User: What surface of the target does this binder cover? The target is the ribosome biogenesis GTP-binding protein YihA/YsxC from Mycoplasmoides.

Target sequence: MARFIIAVTEVEQYPHHDLFECCLIGRSNVGKSSIINALAKSNIAYISKTPGRTQTTNFYDFESFWLIDLPGYGYAKVNSEKREQLTTIIDQYINNRAQLISVIHVCDINVLSKQDLEVKNYLITKFDNYLLVLNKIDKLSYSQQQKQLNLFVNKMNLPLSKILLVSAKKKEQTIKLLNIMKVWTKK

Starting binder, a 69-residue minibinder: MTLEEAKKEYKKAQKKFQKAEKKLSKVLSDGSSSEEDIRTESILAKRARMLRIDAFVNYGRVRRAAAKQ

In silico complex, binder last:
């Protein structure tokens, strides 16, 4: 059973284990917690709507690998100093955690932002195991989903093999995402 | 390989990775960097990351073997 382990704010607090890690990165409110809960088939990730809450790096044990939920980027209610601190937290994990082998970049299918493109460029310079997950597809028809997918392919300059559409409510899609992470984190 | 040797190799790989990441970071932040320079440093940093992962796995294996004795 997948379970929450710890929420940390400093590198010195990172837990010790021998498994590989995969992380989730995306803007605040992109639905990372809903994806985590769907992957776990349990409510292990807290879904908060409270602005100004302390941003943490959250560690989850998925038995064969660990899933790490990084603080959301692009939190508009913070000043530039706080925004720089959040970028530092993300950068510190990505560079200091030897167990991190793959990254899942979560975006809202309805909103392609310049910041998402900047984060994609940052991540692909550092990882070959990169997957763009387009969330919040439930209100779009198949035709609308394909239109937005093509937009992301073109604007992000990514092949279809690096993009996955996900609804937290659709078991097949969340199972596929989980299997991708298991393959990447297999020893 | 001894536990001490495996730990030393992991720390060495971590330092090599940190140096490669600093070079990549400089090239990415330099507006005059060519696309070729960015690609070169990215490839080197990714390789260093994989070598650090390998060293981490080996250190873990040696550590677990030593704990059974």
């Amino acid at each position: 059973m997948a379970r929450f382990i710890i929420a940390v704010t400093e590198v010195e607090q990172y837990p010790h284990h021998d498994l590989f890690e995969c992380c989730l990165i995306g803007r605040s409110n992109v639905g990372k917690s809903s994806i985590i809960n769907a992957l776990a088939k349990s409510n292990i990730a807290y879904i908060s709507k409270t602005p100004g809450r302390t941003q943490t790096t959250n560690f989850y044990d998925f038995e064969s690998f660990w899933l790490i939920d990084l603080p959301g980027y692009g939190y508009a209610k913070v000043n530039s100093e706080k925004r720089e601190q959040l970028t530092t937290i993300i950068d510190q994990y990505i560079n200091n955690r030897a167990q991190l082998i793959s990254v899942i970049h979560v975006c809202d299918i309805n909103v392609l932002s310049k910041q998402d493109l900047e984060v994609k460029n940052y991540l692909i310079t550092k990882f070959d195991n990169y997957l763009l997950v387009l969330n919040k597809i439930d209100k779009l028809s198949y035709s609308q989903q394909q239109k937005q997918l093509n937009l992301f392919v073109n604007k992000m300059n990514l092949p279809l093999s690096k993009i996955l559409l996900v609804s937290a409510k659709k078991k097949e899609q969340t199972i596929k995402l989980l299997n991708i992470m298991k393959v990447w984190t297999k020893k | 390989m001894t536990l001490e040797e495996a730990k030393k190799e992991y720390k060495k790989a971590q330092k090599k990775f940190q140096k490669a990441e600093k070079k990549l970071s400089k090239v990415l932040s330099d507006g005059s960097s060519s696309e070729e320079d960015i690609r070169t440093e990215s490839i080197l940093a990714k390789r260093a990351r994989m070598l650090r992962i390998d060293a981490f796995v080996n250190y873990g294996r040696v550590r677990r073997a030593a704990a059974k004795q």

Model: It covers three stretches of the target: the loop from His17 to Phe20, a helix end and loop from Ile94 to Ile101, and another from Ile124 to Asp128. The binder's second helix makes most of the contacts, and its first helix adds a few. All structures and binding outcomes here come from computation, with nothing measured. Each mutant is compared with the parent, the best design so far.

User: Is the binder with R63K predicted to be weaker or stronger?

Model: Weaker. Arg63, late in the binder's second helix, forms a salt bridge with the target's Asp18. Lysine keeps the charge but only grazes Asp18, perhaps because it is shorter. A new contact between binder Leu24 and target Thr125 does not appear to compensate.

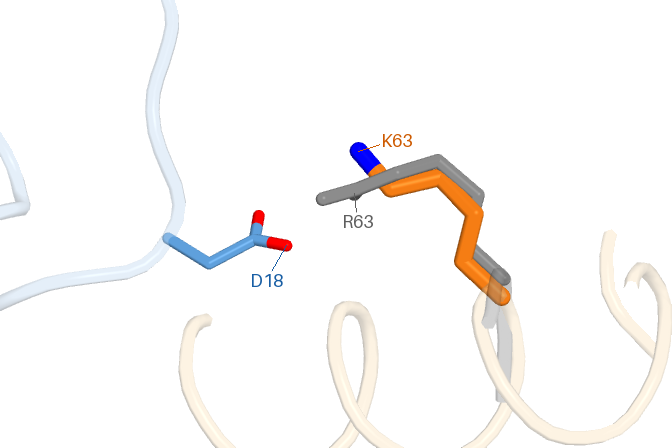
R63K beside target Asp18, with the old side chain in gray, the new one in orange and target residues in blue. These views use one predicted model apiece and draw its polar contacts as dashes; the text counts only contacts that most of the models share.

User: Is the F56Y mutant likely to gain or lose affinity?

Model: Likely to lose a great deal. Phe56, on the second helix, rests against the target's Ala98 and Gln99. Tyrosine adds only a hydroxyl, yet the mutant cannot be placed reliably on the target, so there are no new contacts to explain the drop.

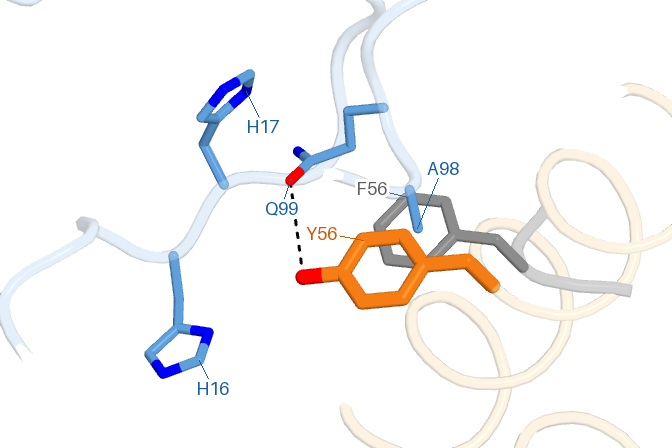
F56Y with target His16, His17, Ala98 and Gln99.

User: Is predicted binding preserved with Q14L?

Model: No, it is sharply reduced. Gln14, on the first helix, brushes the target's Asn95 and Asn96, and with leucine no dependable pose emerges. A greasy side chain may suit those polar neighbors poorly, though so light a contact hardly explains the size of the loss.

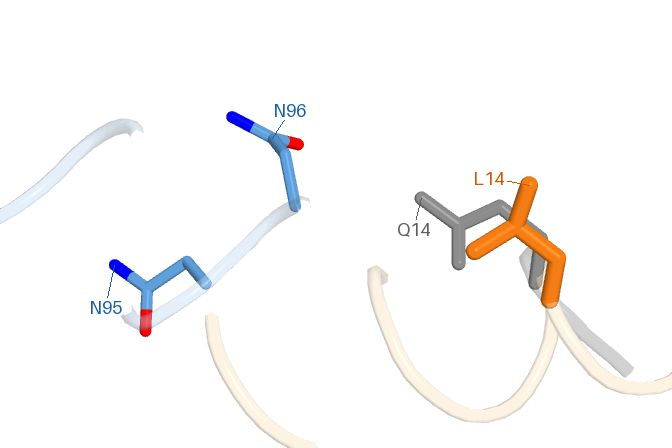
Q14L near target Asn95 and Asn96.

User: How should S42E rank against the parent in predicted binding?

Model: Below it. Ser42, early in the second helix, hydrogen-bonds to the backbone of target Thr125. Glutamate still touches Thr125 but loses that bond, and binder Lys46 comes away from target Phe127. Serine's short hydroxyl seems better suited to this close approach.

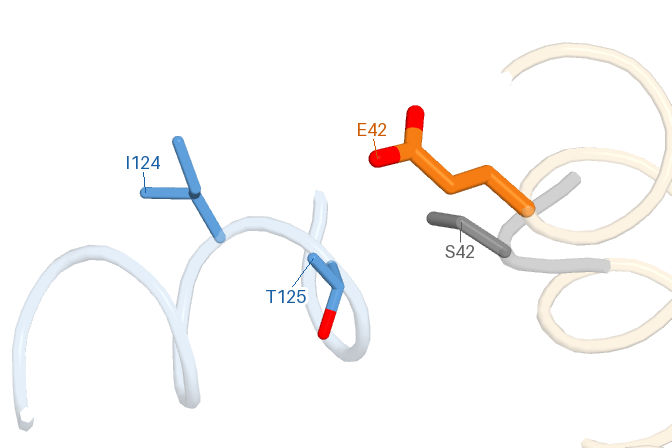
S42E with target Ile124 and Thr125.

User: How would binding shift if the binder took on I53A+R63K?

Model: It would probably strengthen greatly. Ile53, midway along the second helix, contacts the target's Phe20 and Ile101, whereas alanine contacts Phe20 and Gln99. The binder gains contacts from Met50 to Ile101, Val57 to Asp18 and Leu24 to Thr125, while its Phe17 eases off Asn95. Lys63 has no lasting partner.

Since R63K alone is unfavorable, the gain points to I53A, whose small side chain may let the helix settle closer. This mutant becomes the parent, carrying both edits.

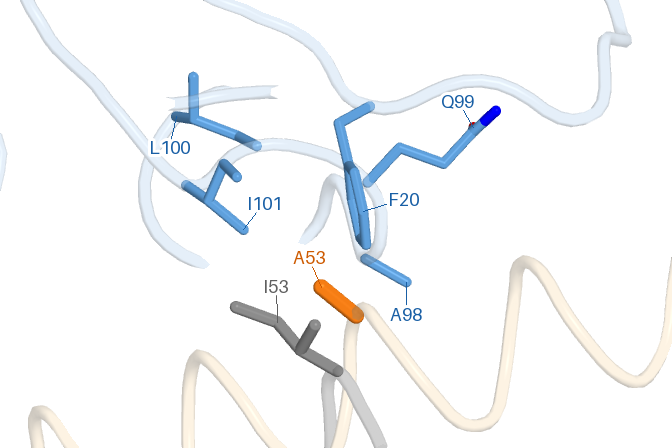
I53A with target Phe20, Ala98, Gln99, Leu100 and Ile101.

User: Is K46M+R52I predicted to be a stronger binder?

Model: No, a far weaker one, with no trustworthy pose. In the parent, binder Lys46 lies along target residues Thr125 to Asp128, hydrogen-bonds to the Ile124 backbone and forms a salt bridge with Asp128. Binder Arg52 bonds to the backbone of target Asn95 and Arg97. Neither hydrophobic replacement can supply those polar interactions, but their shares of the loss cannot be separated.

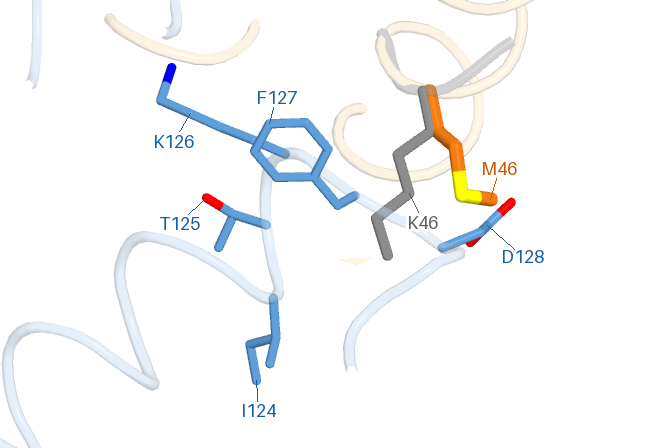
K46M laid onto the parent's pose, with target Ile124 through Asp128.

User: Weaker or stronger in the predictions: the binder with V57A?

Model: Much weaker. Val57, one turn beyond binder Ala53, nestles among the target's Asp18, Leu19, Phe20 and Lys187. With alanine the binding position becomes uncertain, plausibly because too little side chain remains to fill that space.

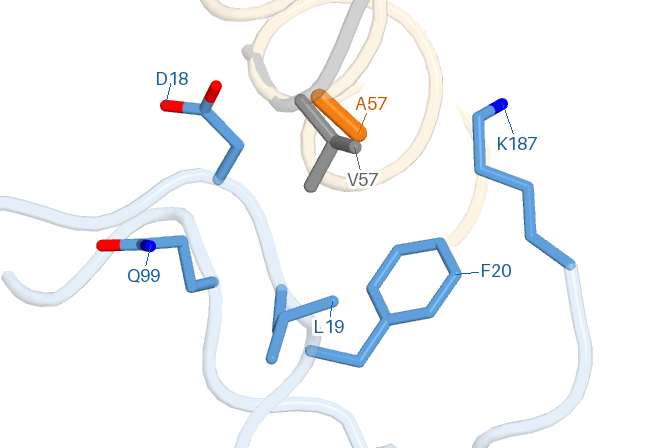
V57A laid onto the parent's pose, with target Asp18, Leu19, Phe20, Gln99 and Lys187.

User: Would G60L be expected to gain or lose affinity?

Model: Neither; affinity probably holds. Gly60, on the second helix, only skims the target's Asp18. Leucine makes fuller contact there, but binder Ala53 loses target Gln99 and binder Val57 loses target Leu19. The changes may offset each other, and the parent keeps its glycine.

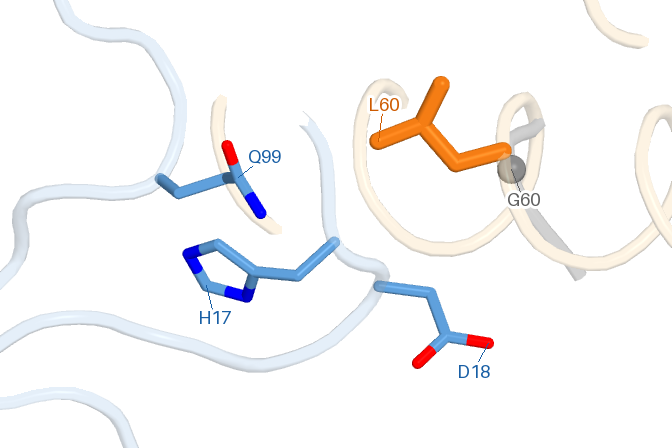
G60L with target His17, Asp18 and Gln99.

User: On the present parent, does F56Y preserve predicted binding?

Model: Yes, essentially. Binder Tyr56 lies against the target's Ala98 and Gln99 just as phenylalanine does. The same edit is very costly in the starting design, so its effect depends on the background; perhaps this parent sits securely enough to tolerate the hydroxyl. Phe56 stays.

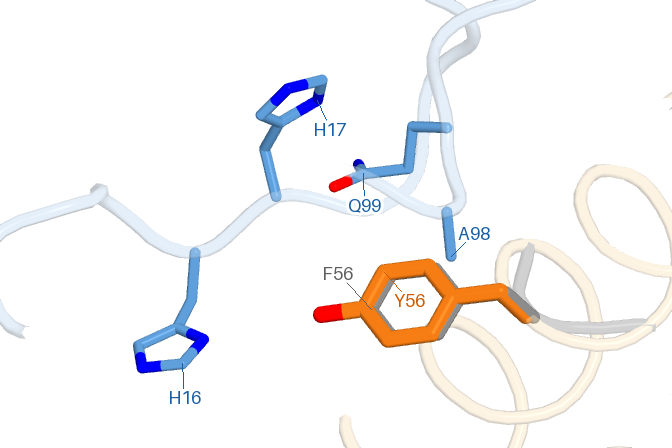
F56Y alongside target His16, His17, Ala98 and Gln99.

User: Where do the predictions place F17V+R49A relative to the parent?

Model: Far below it, without a settled pose. Binder Phe17, on the first helix, only just reaches target Asn95. Binder Arg49, on the second, hydrogen-bonds to the backbone of target Ile94 and Lys126 and leans on Phe127, linking two stretches of the site. Losing that link is the likelier cause, but the paired edits leave this unproven.

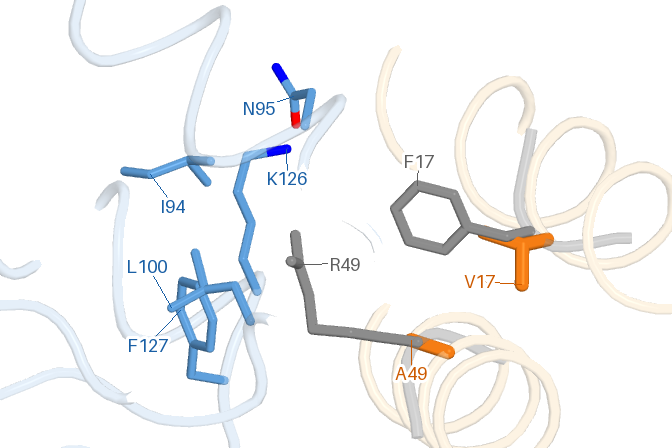
F17V+R49A laid onto the parent's pose, with target Ile94, Asn95, Leu100, Lys126 and Phe127.

User: What would A53L do to binding?

Model: It would likely weaken it severely. Binder Ala53 touches target Phe20 and Gln99, while leucine touches Phe20 and Ile101, as the original isoleucine does. Binder Phe17 regains target Asn95, but Met50 loses target Ile101 and Val57 loses target Asp18 and Leu19. Bulk at position 53 seems to prop the helix away from contacts its neighbors could make.

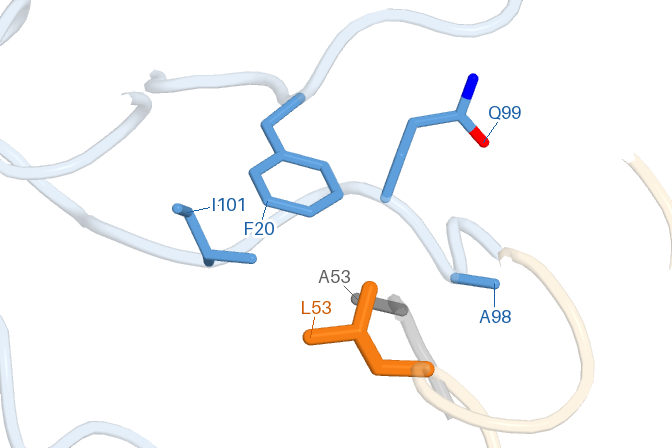
A53L with target Phe20, Ala98, Gln99 and Ile101.

User: Does the A45N mutant come out as a stronger binder?

Model: Yes, it is predicted to be stronger. Ala45, on the second helix, has no consistent contact, whereas asparagine lightly touches the target's Thr125 and Lys126. On the first helix, binder Phe17 and Glu21 both come to rest against target Asn95. A modest polar group at this edge may improve the overall seating, though no new hydrogen bond accounts for it. A45N joins the parent.

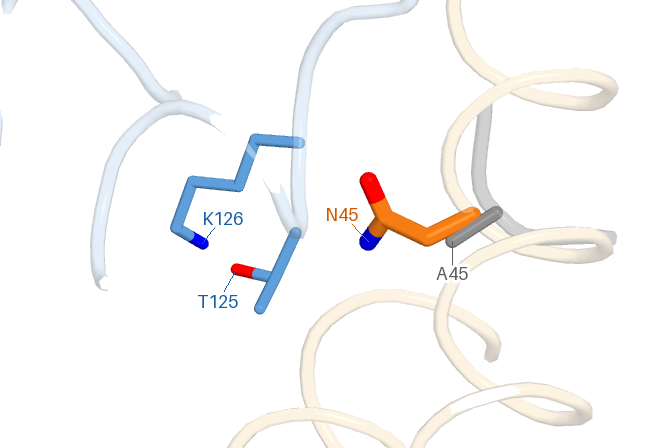
A45N near target Thr125 and Lys126.

User: Should I expect weaker or stronger binding with R52F?

Model: Weaker, by prediction. Phenylalanine keeps binder Arg52's contact with target Ala98 but cannot replace its hydrogen bonds to the backbone of Asn95 and Arg97. Binder Tyr10 also loses Ala98, although Arg49 picks up a bond to the backbone of target Leu100. The exposed backbone at this helix end appears to want a hydrogen-bond donor.

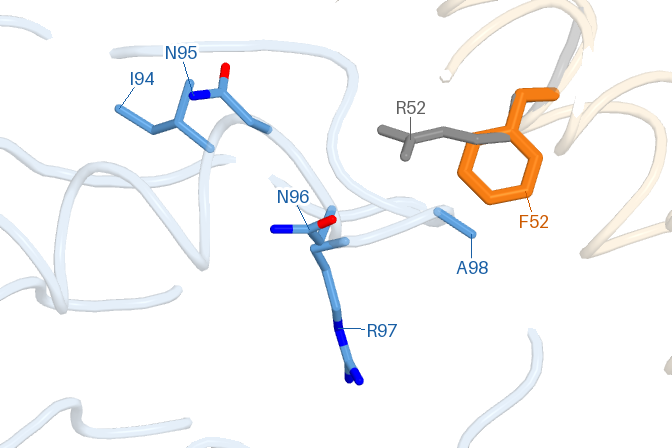
R52F with target Ile94 through Ala98.

User: Is affinity likely to rise or fall with S42W?

Model: Likely to fall steeply. Tryptophan trades binder Ser42's bond to the target's Thr125 backbone for one to Ile124, and touches Thr125 and Asp128. Meanwhile, the binder's Tyr10 loses target Ala98, and its Phe17 and Glu21 lose target Asn95. The large ring may shift the whole binder. As with glutamate, a bigger residue here comes with lost contacts elsewhere.

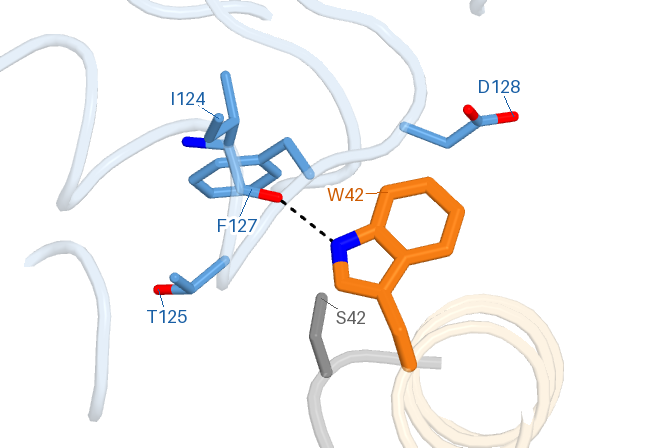
S42W with target Ile124, Thr125, Phe127 and Asp128.

User: Does modelled binding hold up with R52L+V57F?

Model: No, it is reduced. Binder Leu52 keeps target Ala98 but lacks arginine's backbone bonds. Binder position 57 moves from touching target Asp18 and Phe20 to touching Phe20 and Lys187, and binder Arg61 loses its contact with that lysine. The missing bonds echo R52F and could explain the decline, so the effect of V57F itself is unresolved.

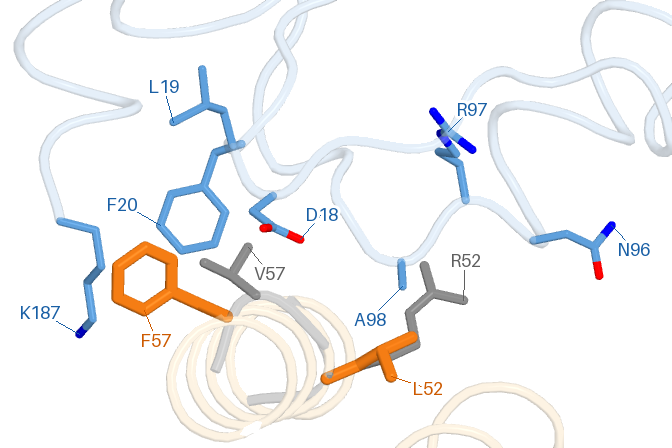
R52L+V57F with target Asp18, Leu19, Phe20, Asn96, Arg97, Ala98 and Lys187.

User: How does R49Q+A53D rank against the parent in computed binding?

Model: Far below, and no convincing complex is predicted. Glutamine is shorter than binder Arg49 and may not span the backbone of target Ile94 and Lys126. Aspartate puts a charge where binder Ala53 meets the hydrophobic ring of target Phe20. Either edit could be responsible.

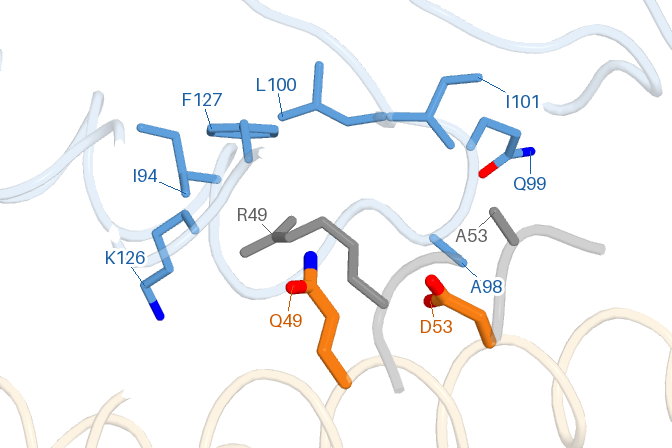
R49Q+A53D with target Ile94, Ala98 through Ile101, Lys126 and Phe127.

User: Which way would binding move with R49H?

Model: It would probably weaken greatly. Histidine keeps target Phe127 and bonds to the Leu100 backbone, but loses binder Arg49's bonds to Ile94 and Lys126. The binder's first helix also gives up contacts with target Ala98 and Asn95, although binder Arg61 gains a bond to the Asp18 backbone. This single edit suggests that arginine's reach and paired bonds outweigh any repulsion from the nearby positive charge of Lys126.

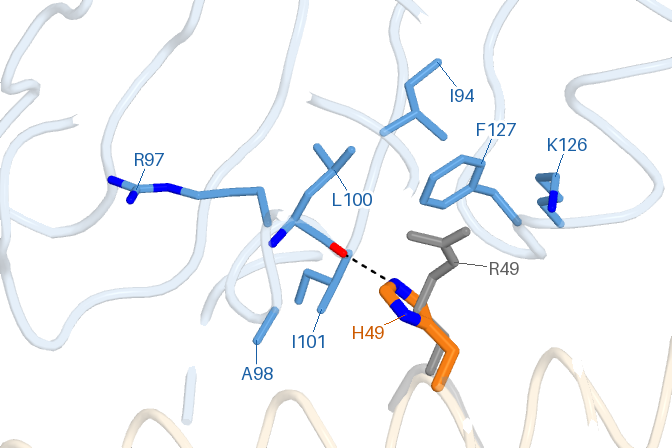
R49H with target Ile94, Arg97, Ala98, Leu100, Ile101, Lys126 and Phe127.

User: Would K46D+A53K be expected to bind more strongly?

Model: No, it is predicted to bind far more weakly, and its placement is unreliable. Aspartate replaces binder Lys46's salt bridge to target Asp128 with a likely repulsion, and cannot donate a bond to the Ile124 backbone. Lysine at binder position 53 brings bulk and charge beside target Phe20. Both look unfavorable, but neither is tested alone.

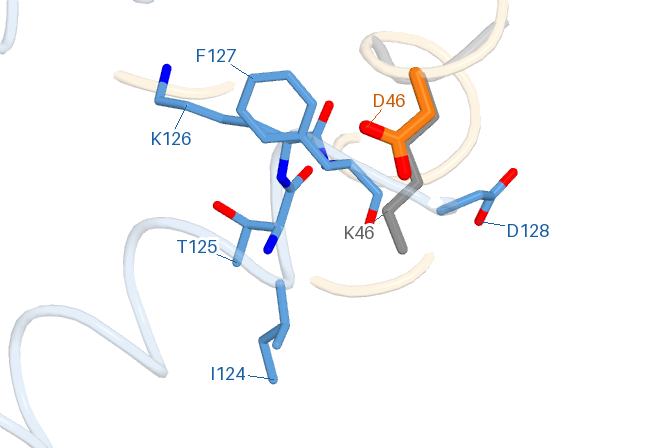
K46D laid onto the parent's pose, with target Ile124 through Asp128.

User: Which design is best overall?

Model: The one carrying A45N+I53A+R63K. It is predicted to bind far better than the starting design, and its modelled interface is confident.

Final binder: MTLEEAKKEYKKAQKKFQKAEKKLSKVLSDGSSSEEDIRTESILNKRARMLRADAFVNYGRVKRAAAKQ

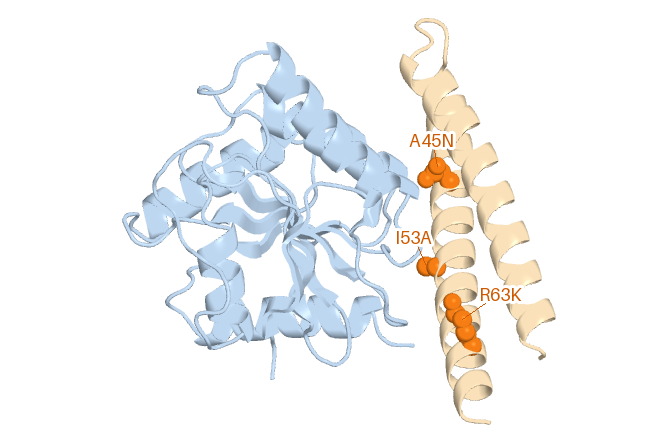
The whole final complex, with the target in pale blue, the binder in pale orange and side chains that differ from the start as orange spheres.

User: What does this target want from a binder?

Model: The predictions favor hydrogen-bond donors aimed at the target's exposed backbone. Binder Arg49 links Ile94 to Lys126, Arg52 reaches Asn95 and Arg97, and the compact Ser42 meets Thr125. Binder Lys46 bonds to Ile124 and pairs with Asp128, though its importance is inferred only from double mutants.

Around target Phe20, they favor a close fit: alanine at binder position 53 and valine at 57. That arrangement lets binder Met50 reach target Ile101, while Phe56 covers Ala98 and Gln99. At the edges, asparagine is preferred to alanine at binder position 45, position 60 tolerates leucine, and Arg64 supplies a salt bridge to target Asp18. Binder Lys63 is carried along without evidence that it helps.

The predictions argue against bulk at binder positions 42 and 53, probably charge at 53, trimming Val57 to alanine, and replacing the backbone-binding arginines with shorter or hydrophobic residues. Leucine at 14 and tyrosine at 56 both fare badly in the starting design, and the latter is merely neutral in an improved one.